Client: My target is a Rieske domain-containing protein from Bacteroidota: MILSKEYNWHWLAKSKEEIDFGKYDIIQIGIAEKIICLAKFKDGLYAYQALCPHAGAKMVMGYIDAQGNAVCPLHRFKFALKNGYNVTGEGYNMKIYPIQINDEGVFVGFRG

My starting binder is this nanobody: QVQLQESGGGLVQAGGSLRLSCAASGRGFSNFAMGWFRQAPGKEREFVAAISWNGRSTNYADSVKGRFTISRDNAKNTVYLQMNSLKPEDTAVYYCAASISVDVRRRAQYWGQGTQVTVSS

Computed backbone of the complex, before any changes:
């Protein structure tokens, strides 16, 4: 068991490859009582809040840039996938959710 | 991975009712948006109904709105389609579908093998 105790872990899929993004880099999923975004970037899988922290635009309608930032579709604010920090400097941080992958599957963590 | 199995199809007279069930096996049923699609001979598969992972949101094709009701029971890993006021035009193979994405209409990832519904005049 390698999952951290400080999160409630939710199983998403048997493997990263089972998550079907189709032709997109971002999908919106429902899990537990939340709607969240999942994004792929290079070989990584990332989870973050569905609505932009600035004005509530749907982040799924944005894109992932070459530096690994989620870009809001409305005002082009950029948030690092690794930590949610606002790299364009507007003072809003994006909530990210940890992903853990082990031989039991792919999990996303929510604080209690 | 998820496997889906439909049941409850059959022959019914016009004006009658049927209830389809779709049993899911595998992990994660409560994370999937679920839907029903149908395909009549010689036609393309068409959307019938969808329900969100938590059951709070539903959507229907115009041709079935008011007559069909989609529901789900996450404890039993089952989604249902209650079909009332059936018409000969509803004759088709009905397929259950699932997607981890909230929008099963855009991208259904898993499909059942289908169950035949035949509505006679």
């Amino acid at each position: 068991m390698i999952l951290s105790k400080e999160y409630n872990w939710h199983w998403l899929a048997k493997s990263k490859e089972e998550i079907d993004f189709g032709k997109y880099d971002i999908i919106q999923i429902g899990i537990a009582e939340k709607i969240i975004c999942l994004a792929k970037f290079k070989d990584g899988l990332y989870a973050y809040q569905a609505l932009c922290p600035h004005a509530g635009a749907k982040m799924v309608m944005g894109y992932i840039d070459a530096q690994g930032n989620a870009v809001c579709p409305l005002h082009r604010f950029k948030f690092a996938l690794k930590n949610g920090y606002n790299v364009t400097g507007e003072g809003y941080n994006m909530k990210i959710y940890p992903i853990q992958i082990n031989d039991e599957g792919v999990f996303v963590g929510f604080r209690g | 991975q998820v496997q889906l199995q439909e049941s409850g199809g059959g022959l019914v007279q016009a004006g009658g009712s049927l209830r389809l069930s779709c049993a899911a096996s595998g992990r994660g049923f409560s994370n999937f948006a679920m839907g029903w699609f149908r395909q009549a001979p010689g036609k393309e598969r068409e959307f019938v109904a969808a329900i969100s992972w938590n059951g709070r949101s539903t959507n229907y094709a115009d041709s079935v709105k008011g007559r069909f009701t989609i529901s789900r029971d996450n404890a039993k890993n089952t989604v249902y389609l209650q079909m009332n006021s059936l018409k000969p035009e509803d004759t088709a193979v009905y397929y259950c579908a699932a997607s981890i994405s909230v929008d099963v209409r855009r991208r259904a990832q898993y499909w059942g093998q289908g169950t035949q519904v035949t509505v006679s005049s």

How does it sit on the target?

Consultant: The structures and changes in binding here are all computed predictions, not measurements. Numbering runs sequentially along each chain and follows no antibody scheme.

In the binder's CDR1 loop, Arg27 lies against target Trp11, while Asn31 hydrogen-bonds to that residue's backbone and touches target Ile31. In CDR2, Trp53 covers target Gly30, Ile31 and Ile35 and hydrogen-bonds to the Ala32 backbone. In CDR3, Ile100 meets target Leu12 and Ile29, and Val102 pairs backbone to backbone with target Gln28. Arg106 rests on target Tyr24, while Arg107 and Gln109 contact target Asp20, the arginine through a salt bridge.

Client: What happens with valine 102 to glutamine plus glutamine 109 to arginine?

Consultant: That mutant ranks far higher and becomes the parent, the design that further edits build on. Gln102 keeps the backbone bond to target Gln28 and lies against Ile29 and Gly30. Arg109 only grazes target Glu17 and Asp20. Elsewhere, Ser101 gains target Ile27, Arg107 trades target Asp20 for Tyr24, and Asn31 loses target Ile31. Extra positive charge may suit this acidic patch, but neither edit can be credited alone.

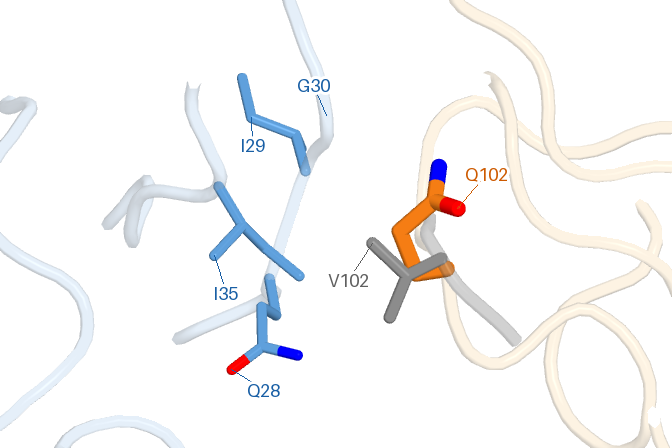
Valine 102 to glutamine near target Gln28, Ile29, Gly30 and Ile35, with the old side chain gray, the new one orange and target residues blue. Each close-up shows one of several predicted models, with close polar atoms joined by dashes; the discussion ignores those that don't recur across predictions.

Client: And arginine 27 to tyrosine with serine 101 to glutamate?

Consultant: The pair is predicted to be very harmful. In the parent, these positions touch target Trp11 and Ile27 respectively, but the mutant has no reliable placement, so its contacts are unknown. Either edit could be responsible.

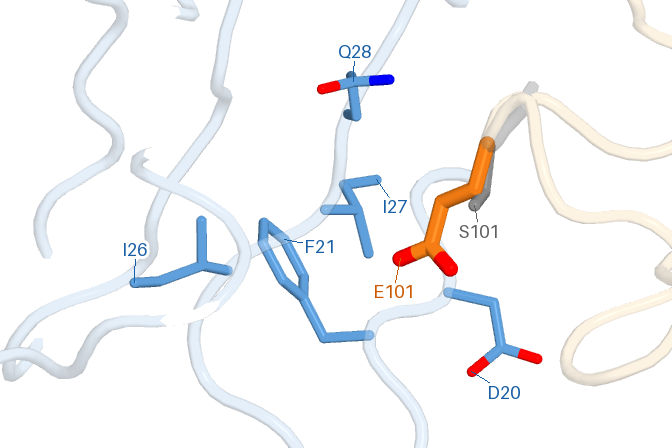
Serine 101 to glutamate, overlaid on the parent's pose near target Asp20, Phe21 and Ile27.

Client: What about arginine 107 to glutamate?

Consultant: It is a far poorer predicted binder. Arg107 lies against target Tyr24, and with glutamate no dependable binding arrangement emerges. A plausible cause is repulsion between the new carboxylate and nearby target Asp20.

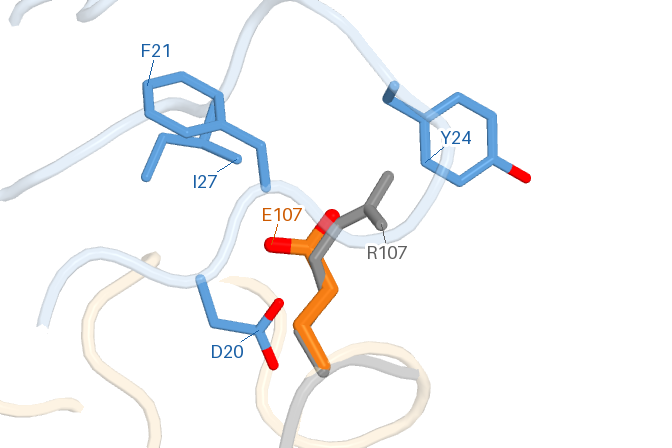
Arginine 107 to glutamate, overlaid on the parent's pose near target Asp20, Phe21 and Tyr24.

Client: How does arginine 27 to serine with serine 101 to proline fare?

Consultant: It ranks far lower. The complex becomes too uncertain to tell whether the contacts with target Trp11 and Ile27 survive. Serine has much less reach than arginine, and proline restricts the backbone, so either edit might do the damage.

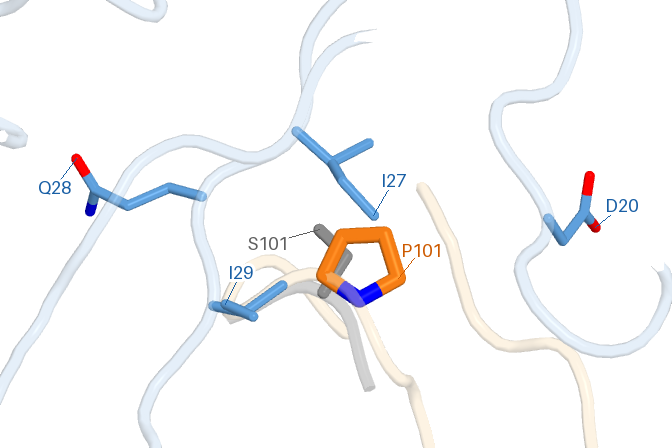
Serine 101 to proline, overlaid on the parent's pose near target Ile27, Gln28 and Ile29.

Client: What does serine 57 to threonine do?

Consultant: It is predicted to be harmless, with no real gain, so the parent keeps serine. Neither residue makes a lasting target contact from this CDR2 position, which probably explains why an added methyl group matters so little.

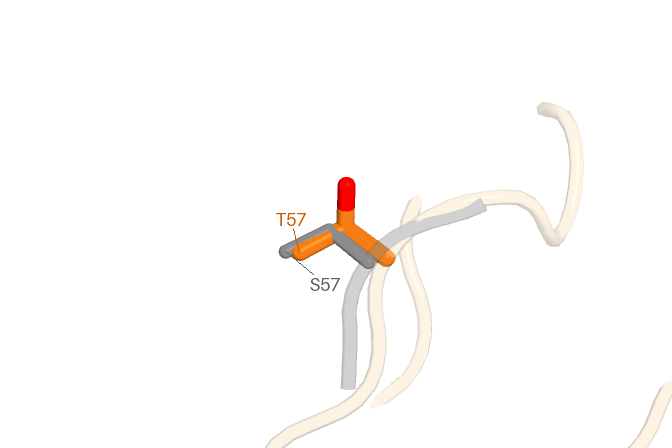
Serine 57 to threonine, with no target residue close enough to be drawn.

Client: And isoleucine 100 to glutamate?

Consultant: The predicted effect is strongly negative. Ile100 nestles against target Leu12, whereas the mutant cannot be placed with confidence. The surroundings are largely hydrophobic, and burying a carboxylate there would probably cost it water without supplying a partner.

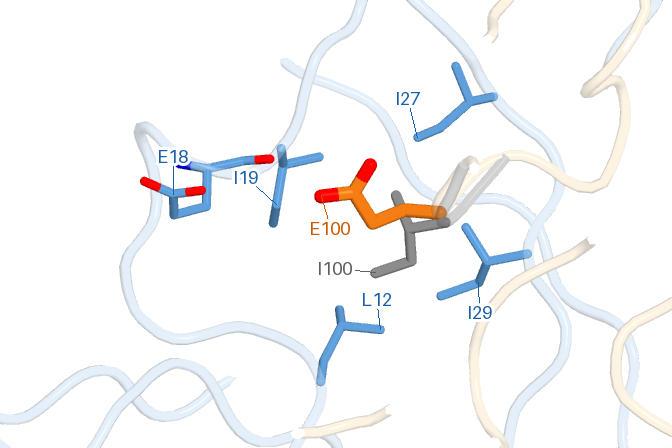
Isoleucine 100 to glutamate, overlaid on the parent's pose near target Leu12, Glu18, Ile19 and Ile29.

Client: What about arginine 105 to glutamate?

Consultant: This mutant ranks about level with the parent, which stays unchanged. Neither side chain holds a steady contact with the target. Even within CDR3, a charge reversal can apparently be tolerated when the residue is outside the contact surface.

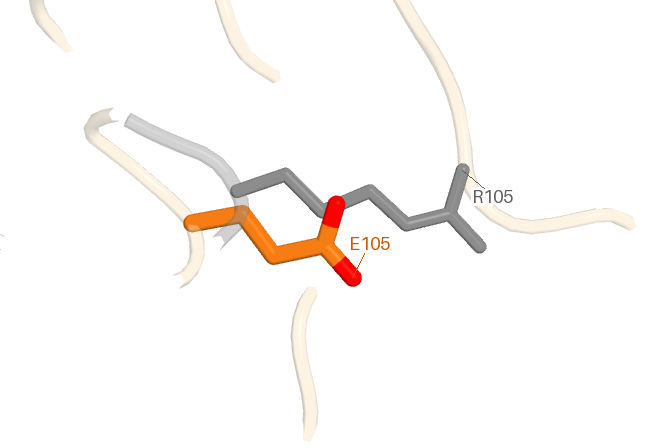
Arginine 105 to glutamate, with no target residue near enough to show.

Client: What does arginine 27 to tyrosine do alone?

Consultant: It makes a far poorer predicted binder. The parent's contact with target Trp11 gives way to an uncertain pose, so this edit is damaging even without Glu101. Arginine may form a cation–π interaction, placing its positive charge against the tryptophan ring, which neutral tyrosine cannot reproduce.

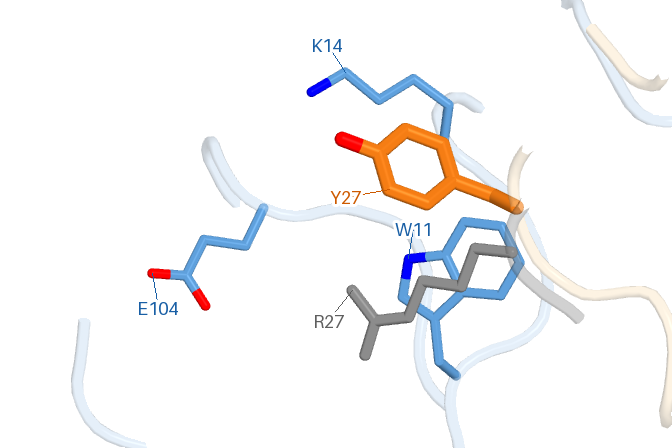
Arginine 27 to tyrosine near target Trp11, Lys14 and Glu104.

Client: How about tryptophan 53 to tyrosine?

Consultant: That is predicted to be helpful, and the mutant becomes the parent. Trp53 touches target Gly30, Lys34 and Ile35 and hydrogen-bonds to the Ala32 backbone. Tyr53 keeps Gly30 and Ile35, touches Glu33, and bonds instead to the backbones of Glu33 and Lys34. Binder Gln102 also gains target Ile35. Tyrosine seems to preserve the aromatic packing while offering a hydroxyl that suits this stretch of backbone.

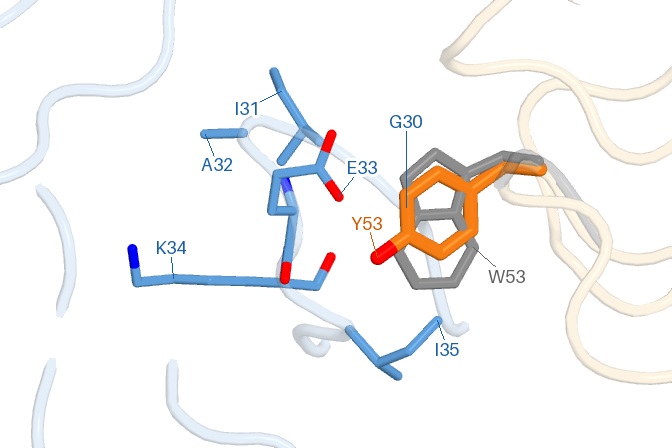
Tryptophan 53 to tyrosine beside the target segment from Gly30 to Ile35.

Client: And arginine 27 to leucine, on this parent?

Consultant: It ranks far lower. Arg27 still rests on target Trp11 in the parent, while the leucine mutant has no trustworthy pose. Leucine often packs well against rings, so hydrophobicity alone appears insufficient here.

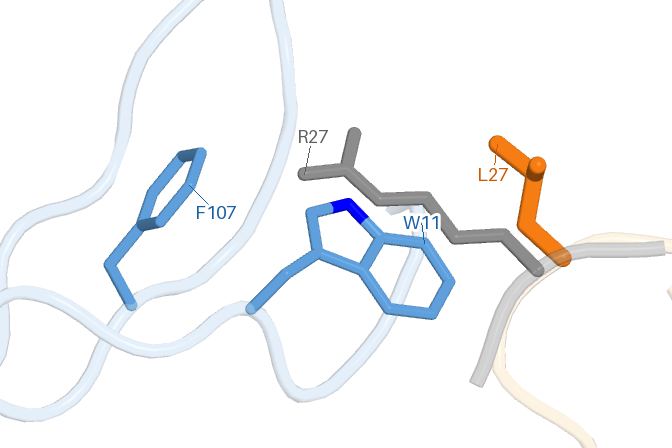
Arginine 27 to leucine near target Trp11 and Phe107.

Client: What about arginine 27 to serine by itself?

Consultant: The predicted effect is strongly negative. With the long side chain against target Trp11 gone, the binder's placement is unresolved, even without Pro101. Aromatic, aliphatic and small polar replacements all fall short, suggesting that arginine's combination of reach and charge matters.

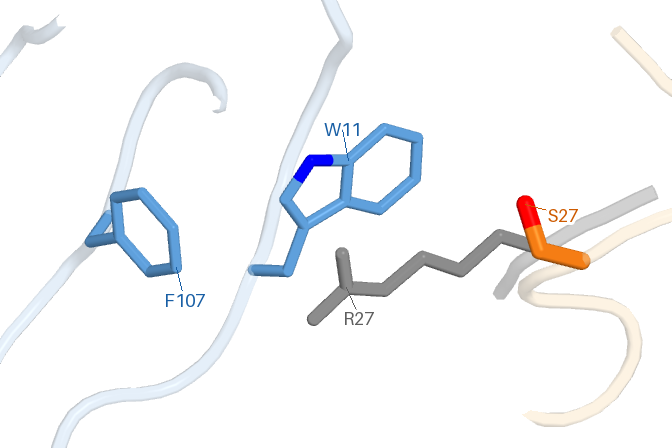
Arginine 27 to serine near target Trp11 and Phe107.

Client: What happens with arginine 109 to asparagine?

Consultant: The mutant is a far poorer predicted binder. In the current parent, Arg109 forms a salt bridge with target Glu18 and hydrogen-bonds to the backbones of Glu17 and Glu18. Asn109 merely brushes target Glu18 and Asp20. Binder Gln1 also loses target Trp11 and Lys14, and Ile100 shifts from target Leu12 to Ile19. New contacts, Arg106 with target Tyr24 and an Arg107 salt bridge to target Asp20, do not compensate. This acidic patch seems to favor a long, positive side chain at 109.

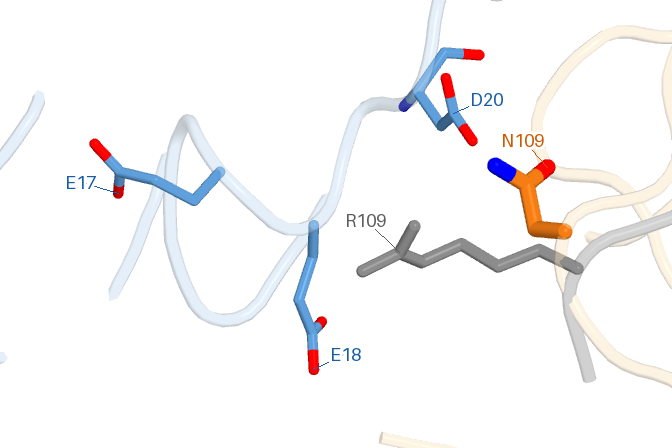
Arginine 109 to asparagine near target Glu17, Glu18 and Asp20.

Client: And arginine 27 to glycine with glutamine 102 to tyrosine?

Consultant: Together they are predicted to be very harmful. The parent has Arg27 on target Trp11 and Gln102 along target Gln28, Ile29 and Ile35, but the mutant yields no reliable complex to compare. Losing Arg27 could be enough to explain this, so the effect of Tyr102 remains unknown.

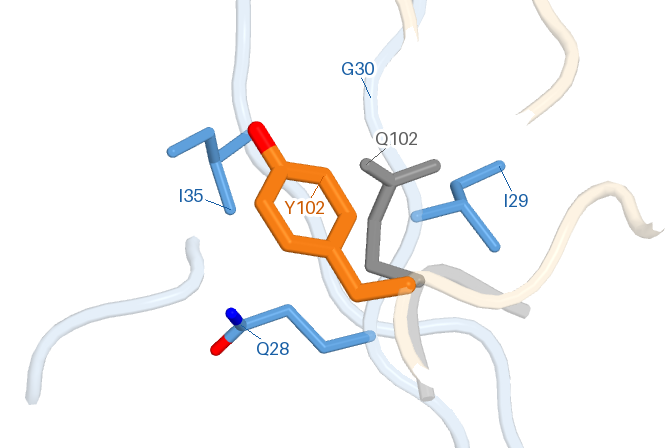
Glutamine 102 to tyrosine near target Gln28, Ile29, Gly30 and Ile35.

Client: How does tyrosine 110 to phenylalanine fare?

Consultant: It ranks lower, so tyrosine stays. Tyr110 hydrogen-bonds to target Glu18, whereas phenylalanine, lacking the hydroxyl, only leans against it. The Arg109 salt bridge to Glu18 also disappears, as do the contacts of binder Gln1 with target Trp11 and Lys14. The hydroxyl may help organize the polar contacts around it.

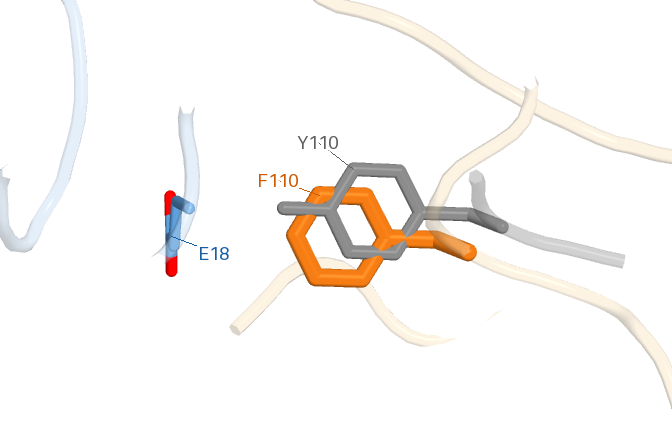
Tyrosine 110 to phenylalanine beside target Glu18.

Client: What about arginine 107 to leucine?

Consultant: This is a better predicted binder and becomes the parent. Arg107 touches target Tyr24 and hydrogen-bonds to the Phe21 backbone, while Leu107 gives up that bond and sits against both aromatic residues. Ile100 also gains target Ile19, and Arg109 adds a salt bridge to target Asp20. Position 107 evidently needs no positive charge. The site seems to reward nonpolar packing, which leucine supplies well, arginine's stem partly and glutamate poorly.

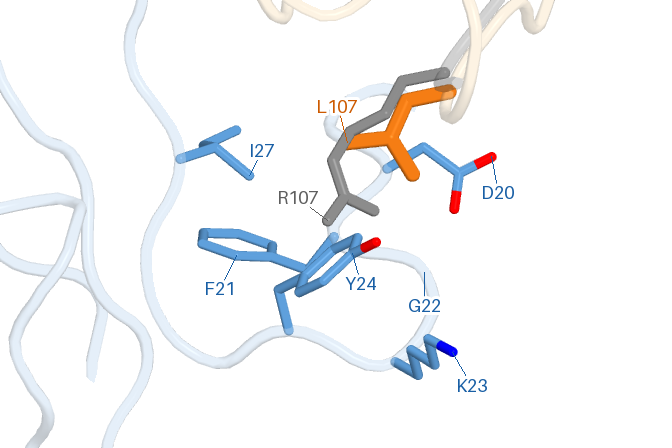
Arginine 107 to leucine near target Asp20, Phe21, Tyr24 and Ile27.

Client: And tyrosine 53 to arginine?

Consultant: That edit is predicted to be very harmful. Tyr53 fits against target Gly30, Glu33 and Ile35 and bonds to the backbone there, but the arginine mutant has no well-defined pose. Since tryptophan and tyrosine both fit, the site probably favors an aromatic ring over a flexible, charged chain.

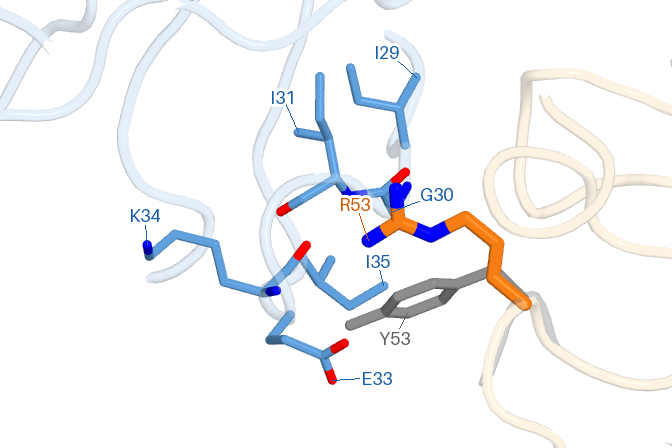
Tyrosine 53 to arginine, overlaid on the parent's pose near target Gly30, Glu33, Lys34 and Ile35.

Client: Which design comes out best overall?

Consultant: The one combining tryptophan 53 to tyrosine, valine 102 to glutamine, arginine 107 to leucine and glutamine 109 to arginine. It ranks far higher than the start, and its interface is confidently predicted. Its sequence is: QVQLQESGGGLVQAGGSLRLSCAASGRGFSNFAMGWFRQAPGKEREFVAAISYNGRSTNYADSVKGRFTISRDNAKNTVYLQMNSLKPEDTAVYYCAASISQDVRRLARYWGQGTQVTVSS

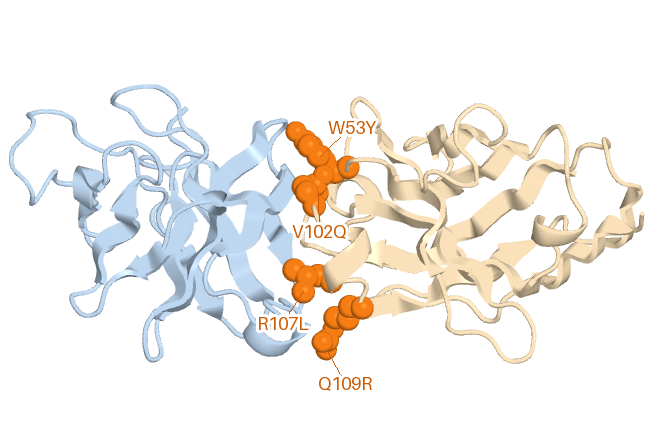
The whole final complex, with the target pale blue, the binder pale orange and the side chains that differ from the start as orange spheres.

Client: So what does this target want from a binder?

Consultant: The predictions favor arginine at 27 against target Trp11, which binder Gln1 and Asn31 also contact. At 53 they favor an aromatic ring, preferably tyrosine, bonding to the backbone of target Glu33 and Lys34.

In CDR3, they favor hydrophobic side chains at 100, against target Leu12 and Ile19, and at 107, against target Phe21 and Tyr24. Ser101 and Gln102 follow the target strand from Ile27 to Ile29, with a backbone bond to Gln28, though no mutant isolates their side-chain preferences. The acidic patch around target Glu18 and Asp20 is best matched by a long, positive Arg109 and the hydroxyl of Tyr110.

Positions 57 and 105 tolerate the edits tried, without benefit. The predictions argue against replacing Arg27, putting glutamate at 100 or 107, putting arginine at 53, shortening 109 to asparagine, or removing the hydroxyl at 110.